Mutating a nanobody against a cupin from Alphaproteobacteria

Target cupin: MNIGTSILFENEKIRIWDFKLAQGQSTELHRHLHDYLFVYVTPDNELSITVPNGRDYVQRSPDGYVGYFELPETEDPQMTHMATNIGKGVHRQILVEFLETKKAYAD

Starting nanobody (both chains are numbered sequentially): QVQLVESGGGLVQVGGSLRLSCVVSGSTFSNKNVGWYRQAPGKRREMVADIMSGGGESYAGSVKGRFTISRDNAKKTSYLQMNNVKPEDTGVYYCRLATRTLYWGQGTQVTVSS

All structures and binding effects described here are computed predictions, not measurements.

1. What does N33H do in the binder's CDR1? In the starting design, our first reference, N33 forms a hydrogen bond to the backbone of target Y68. The mutation is predicted to be deleterious, and the candidate has no reliable binding pose. Histidine can also form hydrogen bonds, but its ring may be too bulky this close to the target's strand.

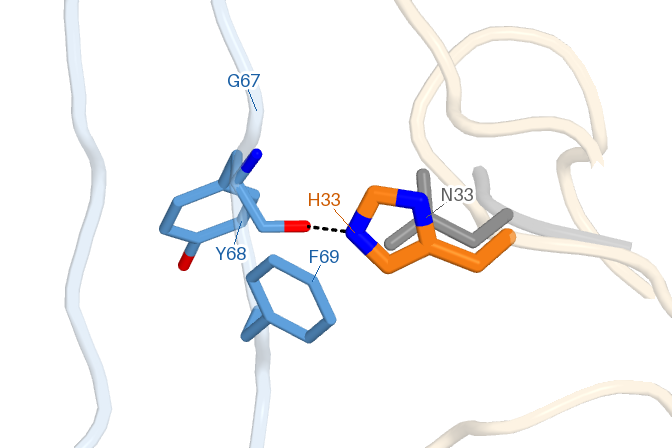
N33H near target G67, Y68 and F69, with the old side chain in gray, the new one in orange and target residues in blue. Here and below, any dashes link polar atoms that lie close in one sampled model; the text goes by what most predictions agree on, which may be fewer bonds.

2. How does S53N fare in CDR2? Binder S53 has no consistent contact with the target. Predicted affinity falls, and the complex cannot be modelled with confidence. No lost contact accounts for this, though the larger asparagine might crowd the loop or alter its shape.

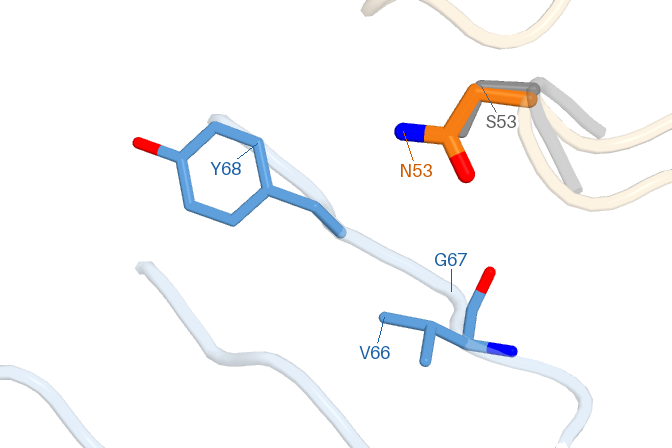
S53N beside target V66, G67 and Y68.

3. What follows from R96F in CDR3? Binder R96 forms a salt bridge with D76, in a loop of the target. This candidate is predicted to bind more weakly, and no dependable pose emerges. Phenylalanine has no charge to offer the aspartate, which probably explains the loss.

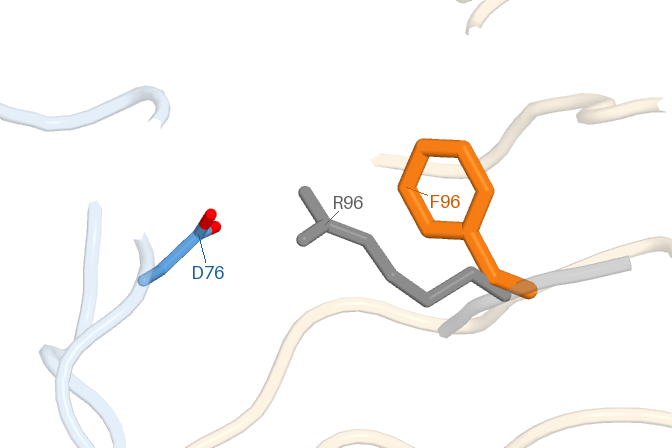
R96F and target D76.

4. What is the effect of S58T in CDR2? Binder S58 lies against Y57, on a strand of the target. The candidate ranks higher and becomes the reference. T58 keeps that contact while the surrounding framework shifts: binder M47 and A60 stop packing against target R55, M47 gains a backbone hydrogen bond to target Y57 and a contact with target Q78, and A60 now rests on Y57. Threonine retains the hydroxyl, adds a methyl group and favors an extended backbone, so it may seat this segment better along the target's strand.

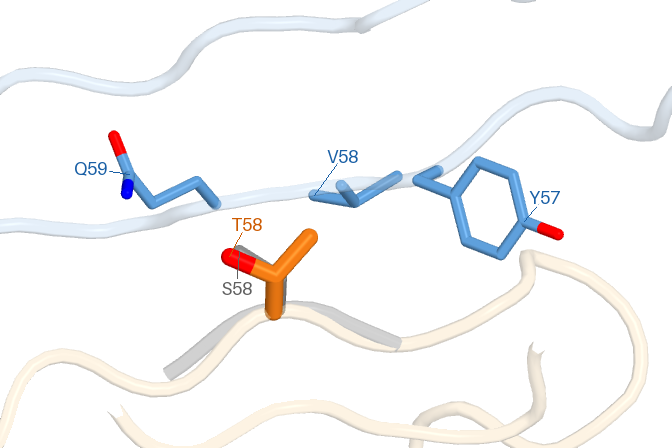
S58T alongside target Y57, V58 and Q59.

5. How does the target respond to M52Q in CDR2? Binder M52 packs against the aromatic target residues Y65 and F69. The predicted effect is positive, and Q52 joins T58 in the reference. Glutamine keeps both contacts and adds a hydrogen bond to Y65. Elsewhere, binder E46 stops packing against target R55, and binder R100 is no longer close to the like charge of target K103. Glutamine's similar length probably preserves the fit, but with several contacts shifting, the gain cannot be assigned to the new bond.

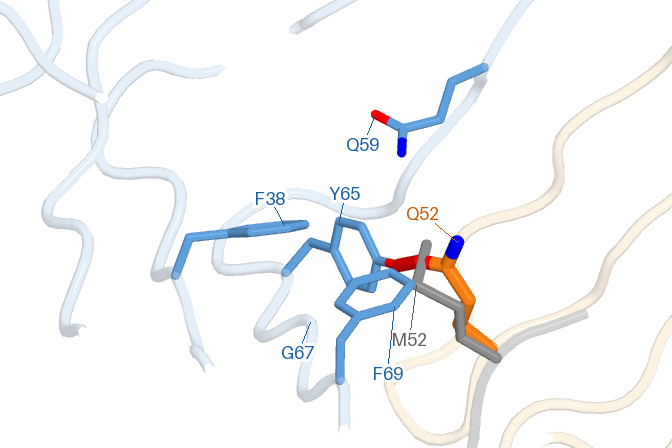
M52Q among target F38, Q59, Y65, G67 and F69.

6. What happens with N33P? Binder N33 still has its hydrogen bond to the backbone of target Y68. The mutation is predicted to be neutral, so the reference keeps asparagine. P33 only grazes Y68, and its side chain cannot form that bond. The bond therefore seems dispensable, and histidine's trouble here was more likely one of size or shape.

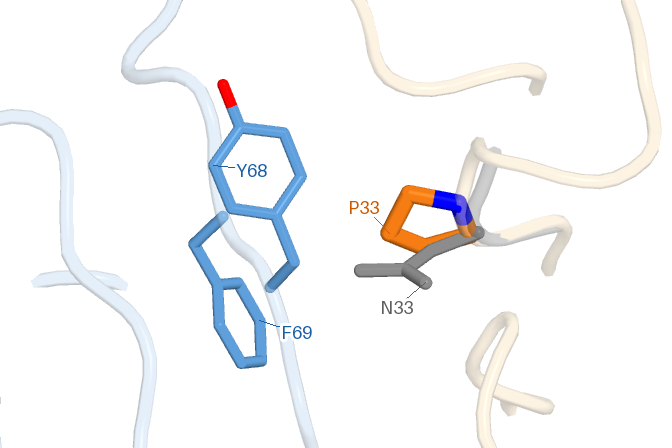
N33P next to target Y68 and F69.

7. What does G54A do in the CDR2 loop? Binder G54 makes only light contact with target P62, Y65 and V66. Predicted affinity falls sharply, leaving no trustworthy pose. Alanine adds just a methyl group, but there may be no room for it, or the turn may need backbone angles that glycine alone adopts easily.

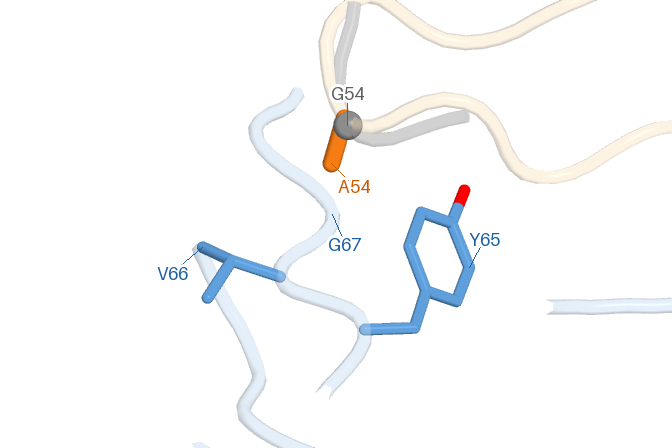
G54A laid onto the reference pose, near target Y65, V66 and G67.

8. How does R96T compare with the reference? The binder's arginine is paired with target D76. The candidate ranks far lower, and its position on the target is uncertain. Threonine is polar, but it is short and uncharged, so it presumably cannot replace the salt bridge any more than phenylalanine could.

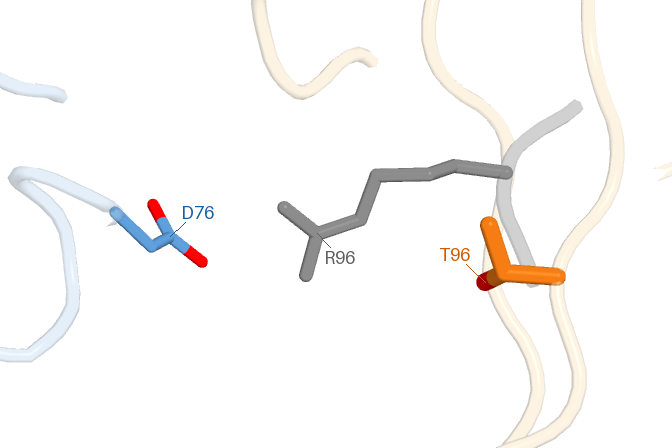
R96T with target D76.

9. What comes of E57L in CDR2? Binder E57 and target R60 are joined by a hydrogen bond between their backbones. The mutation is predicted to be strongly deleterious, with no convincing pose. Leucine could in principle make the same backbone bond, so that contact does not explain the result. The glutamate's negative charge may be useful near the arginine, although no salt bridge is modelled between them.

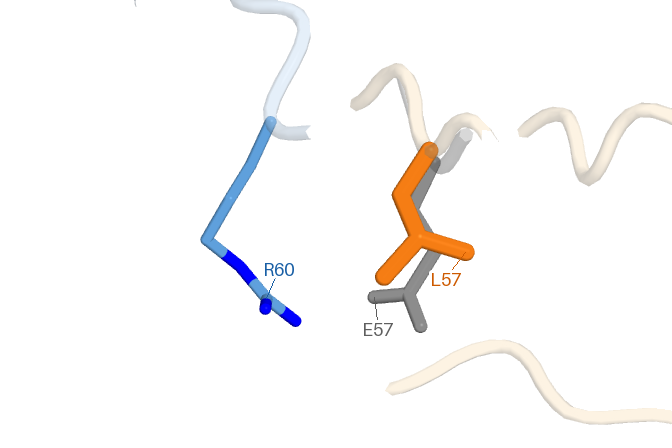
E57L laid onto the reference pose, beside target R60.

10. What is the outcome of G56P in CDR2? Binder G56 brushes target R60, S61, P62 and Y65. This candidate is predicted to bind much more weakly and does not settle into a reliable pose. Proline adds bulk and restricts the backbone, and either could disturb the turn just before binder E57 pairs with the target.

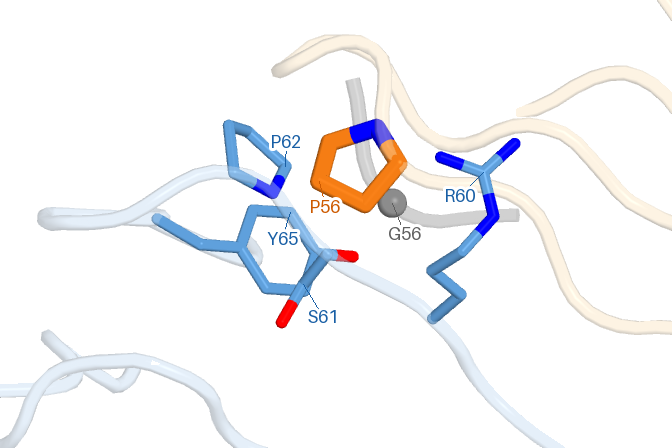
G56P laid onto the reference pose, near target R60, S61, P62 and Y65.

11. Where does T58A rank? Binder T58 sits against target Y57. The candidate ranks far below the reference. A58 still touches Y57, but binder M47 loses its backbone hydrogen bond to that tyrosine, binder A60 loses its packing there, and the backbones of binder G61 and target D56 are no longer bonded. New hydrogen bonds from binder Q52 and the E57 backbone to target Q59, and renewed packing of binder E46 on target R55, do not compensate. Threonine seems to matter for holding the neighboring residues along the target's strand.

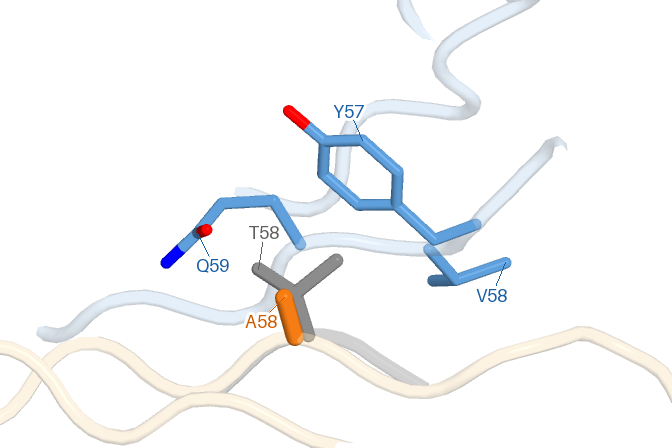
T58A alongside target Y57, V58 and Q59.

12. What does G55D bring to CDR2? Binder G55 has only marginal contact with target P62 and Y65. The predicted effect is strongly negative, and no pose can be assigned with confidence. Aspartate puts a charged side chain near a proline and a tyrosine, neither of which offers a counter-charge, and it may also strain the glycine-rich turn.

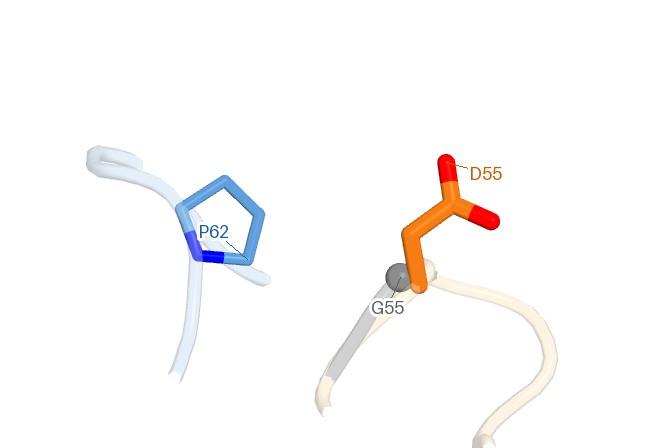
G55D laid onto the reference pose, next to target P62.

13. How does R96H fare? In the reference, binder R96 supplies the positive half of the salt bridge to target D76. Predicted affinity falls steeply, and the modelled placement is unreliable. Histidine is often grouped with the basic residues, but it is shorter than arginine and mostly uncharged at neutral pH, which probably makes it a poor partner for D76.

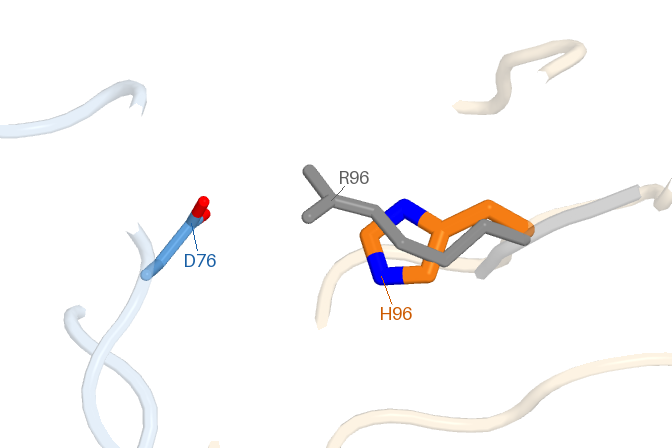
R96H laid onto the reference pose, with target D76.

14. What happens with G56T? Binder G56 lightly touches the target's R60, S61, P62 and Y65. The mutation is predicted to be highly deleterious. The nanobody adopts a different pose, in which T56 has no lasting contact with the target. As with proline, the original arrangement seems unable to accommodate a side chain here.

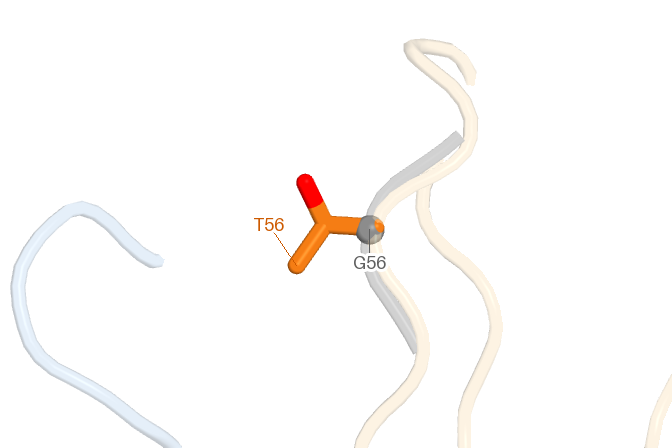
G56T with the reference binder laid onto the new pose, where no target residue is close enough to be drawn.

15. What is the effect of R96K? Binder R96 is again the residue bridging to target D76. The candidate is predicted to bind more tightly, and K96 is carried into the reference with Q52 and T58. Lysine keeps the salt bridge, while binder R100 moves back near the like charge of target K103. Of the residues tried here, only arginine and lysine are long and positive, which appears to be what D76 requires. The contacts do not show why lysine ranks above arginine.

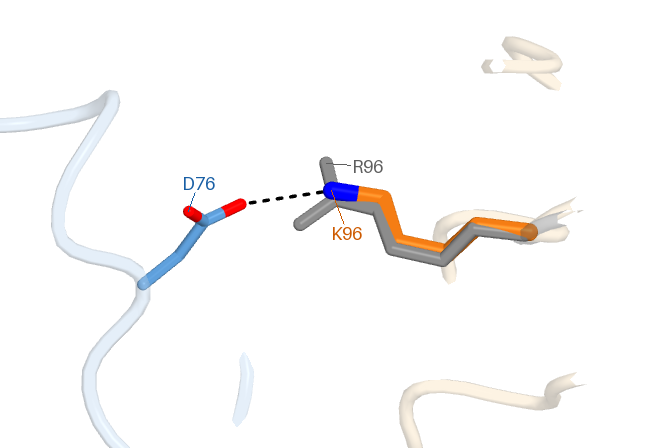
R96K and target D76.

16. How does G56T behave alongside K96? Binder G56 has the same faint contacts with target R60, S61, P62 and Y65. The candidate ranks far lower than the reference, this time with no credible pose. The mutation fares badly with either residue at binder position 96, which suggests a local need for glycine's small size or flexibility.

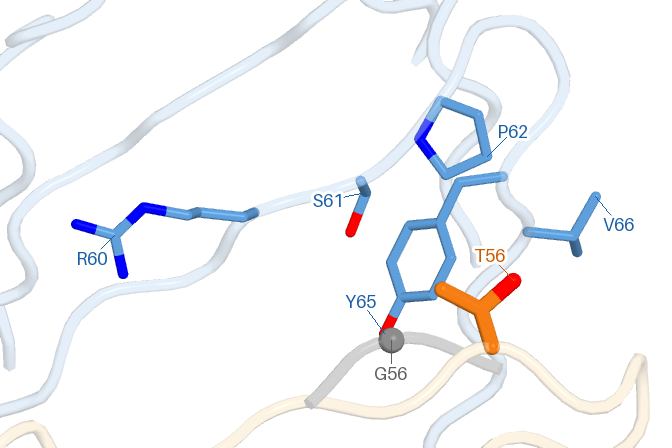
G56T near target R60, S61, P62, Y65 and V66.

17. What does the reversion Q52M do now? In the current reference, binder Q52 packs against target Y65 and F69, without its earlier hydrogen bond to Y65. The mutation is predicted to be neutral, and glutamine stays. M52 makes the same two contacts. Glutamine's earlier advantage may depend on the rest of the sequence, while the feature both residues share is a long, flexible side chain against the aromatic rings.

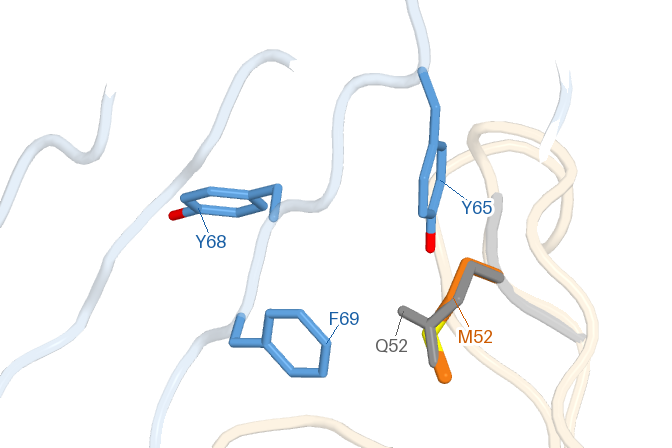
Q52M beside target Y65, Y68 and F69.

18. What follows from E57T? Binder E57 is hydrogen-bonded to target R60, backbone to backbone. This candidate is predicted to bind far more weakly, and its pose is unresolved. Threonine suits the neighboring binder position 58, yet here it fares as poorly as leucine. Both replacements remove a negative charge near target R60, a possible cause that the backbone contact alone cannot establish.

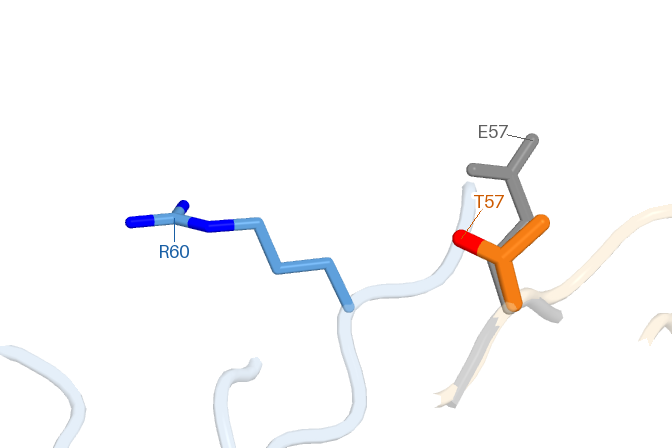
E57T laid onto the reference pose, beside target R60.

The best design overall is candidate 15, which carries M52Q/S58T/R96K. It ranks far above the starting nanobody, and its interface is predicted with moderate confidence.

Final sequence: QVQLVESGGGLVQVGGSLRLSCVVSGSTFSNKNVGWYRQAPGKRREMVADIQSGGGETYAGSVKGRFTISRDNAKKTSYLQMNNVKPEDTGVYYCKLATRTLYWGQGTQVTVSS

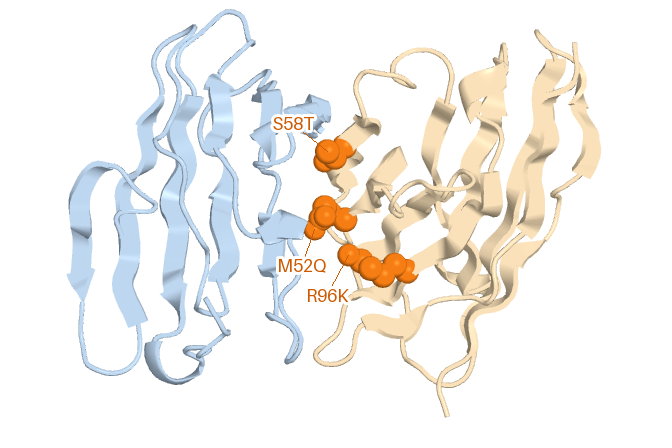
The whole final complex, with the target in pale blue, the binder in pale orange and the side chains that differ from the start as orange spheres.

What does this target want from a binder? The predictions favor an extended segment running along the target's strand, with the backbones of binder E57, Y59 and G61 bonded to those of target R60, V58 and D56. Target Y57 gathers binder M47, T58 and A60 around it. Threonine is the best residue tried at binder position 58, and glutamate is preferred to leucine or threonine at 57. At binder position 52, glutamine or methionine suits target Y65 and F69, while position 33 accepts asparagine or proline.

The predictions also favor a long, positive side chain at binder position 96, preferably lysine, facing target D76. The final model has further salt bridges from binder E46 to target R55, binder K64 to target E46 and binder R100 to target D35. R100 also contacts target E70, L71 and E73, and binder L102 rests on target P72, though none of these binder positions was varied.

The changes the predictions disfavor are an uncharged residue at binder position 96, histidine at 33, alanine at 58, and added bulk in the CDR2 turn. Binder S53, G54, G55 and G56 make little contact with the target, yet every replacement tried there lowers predicted affinity.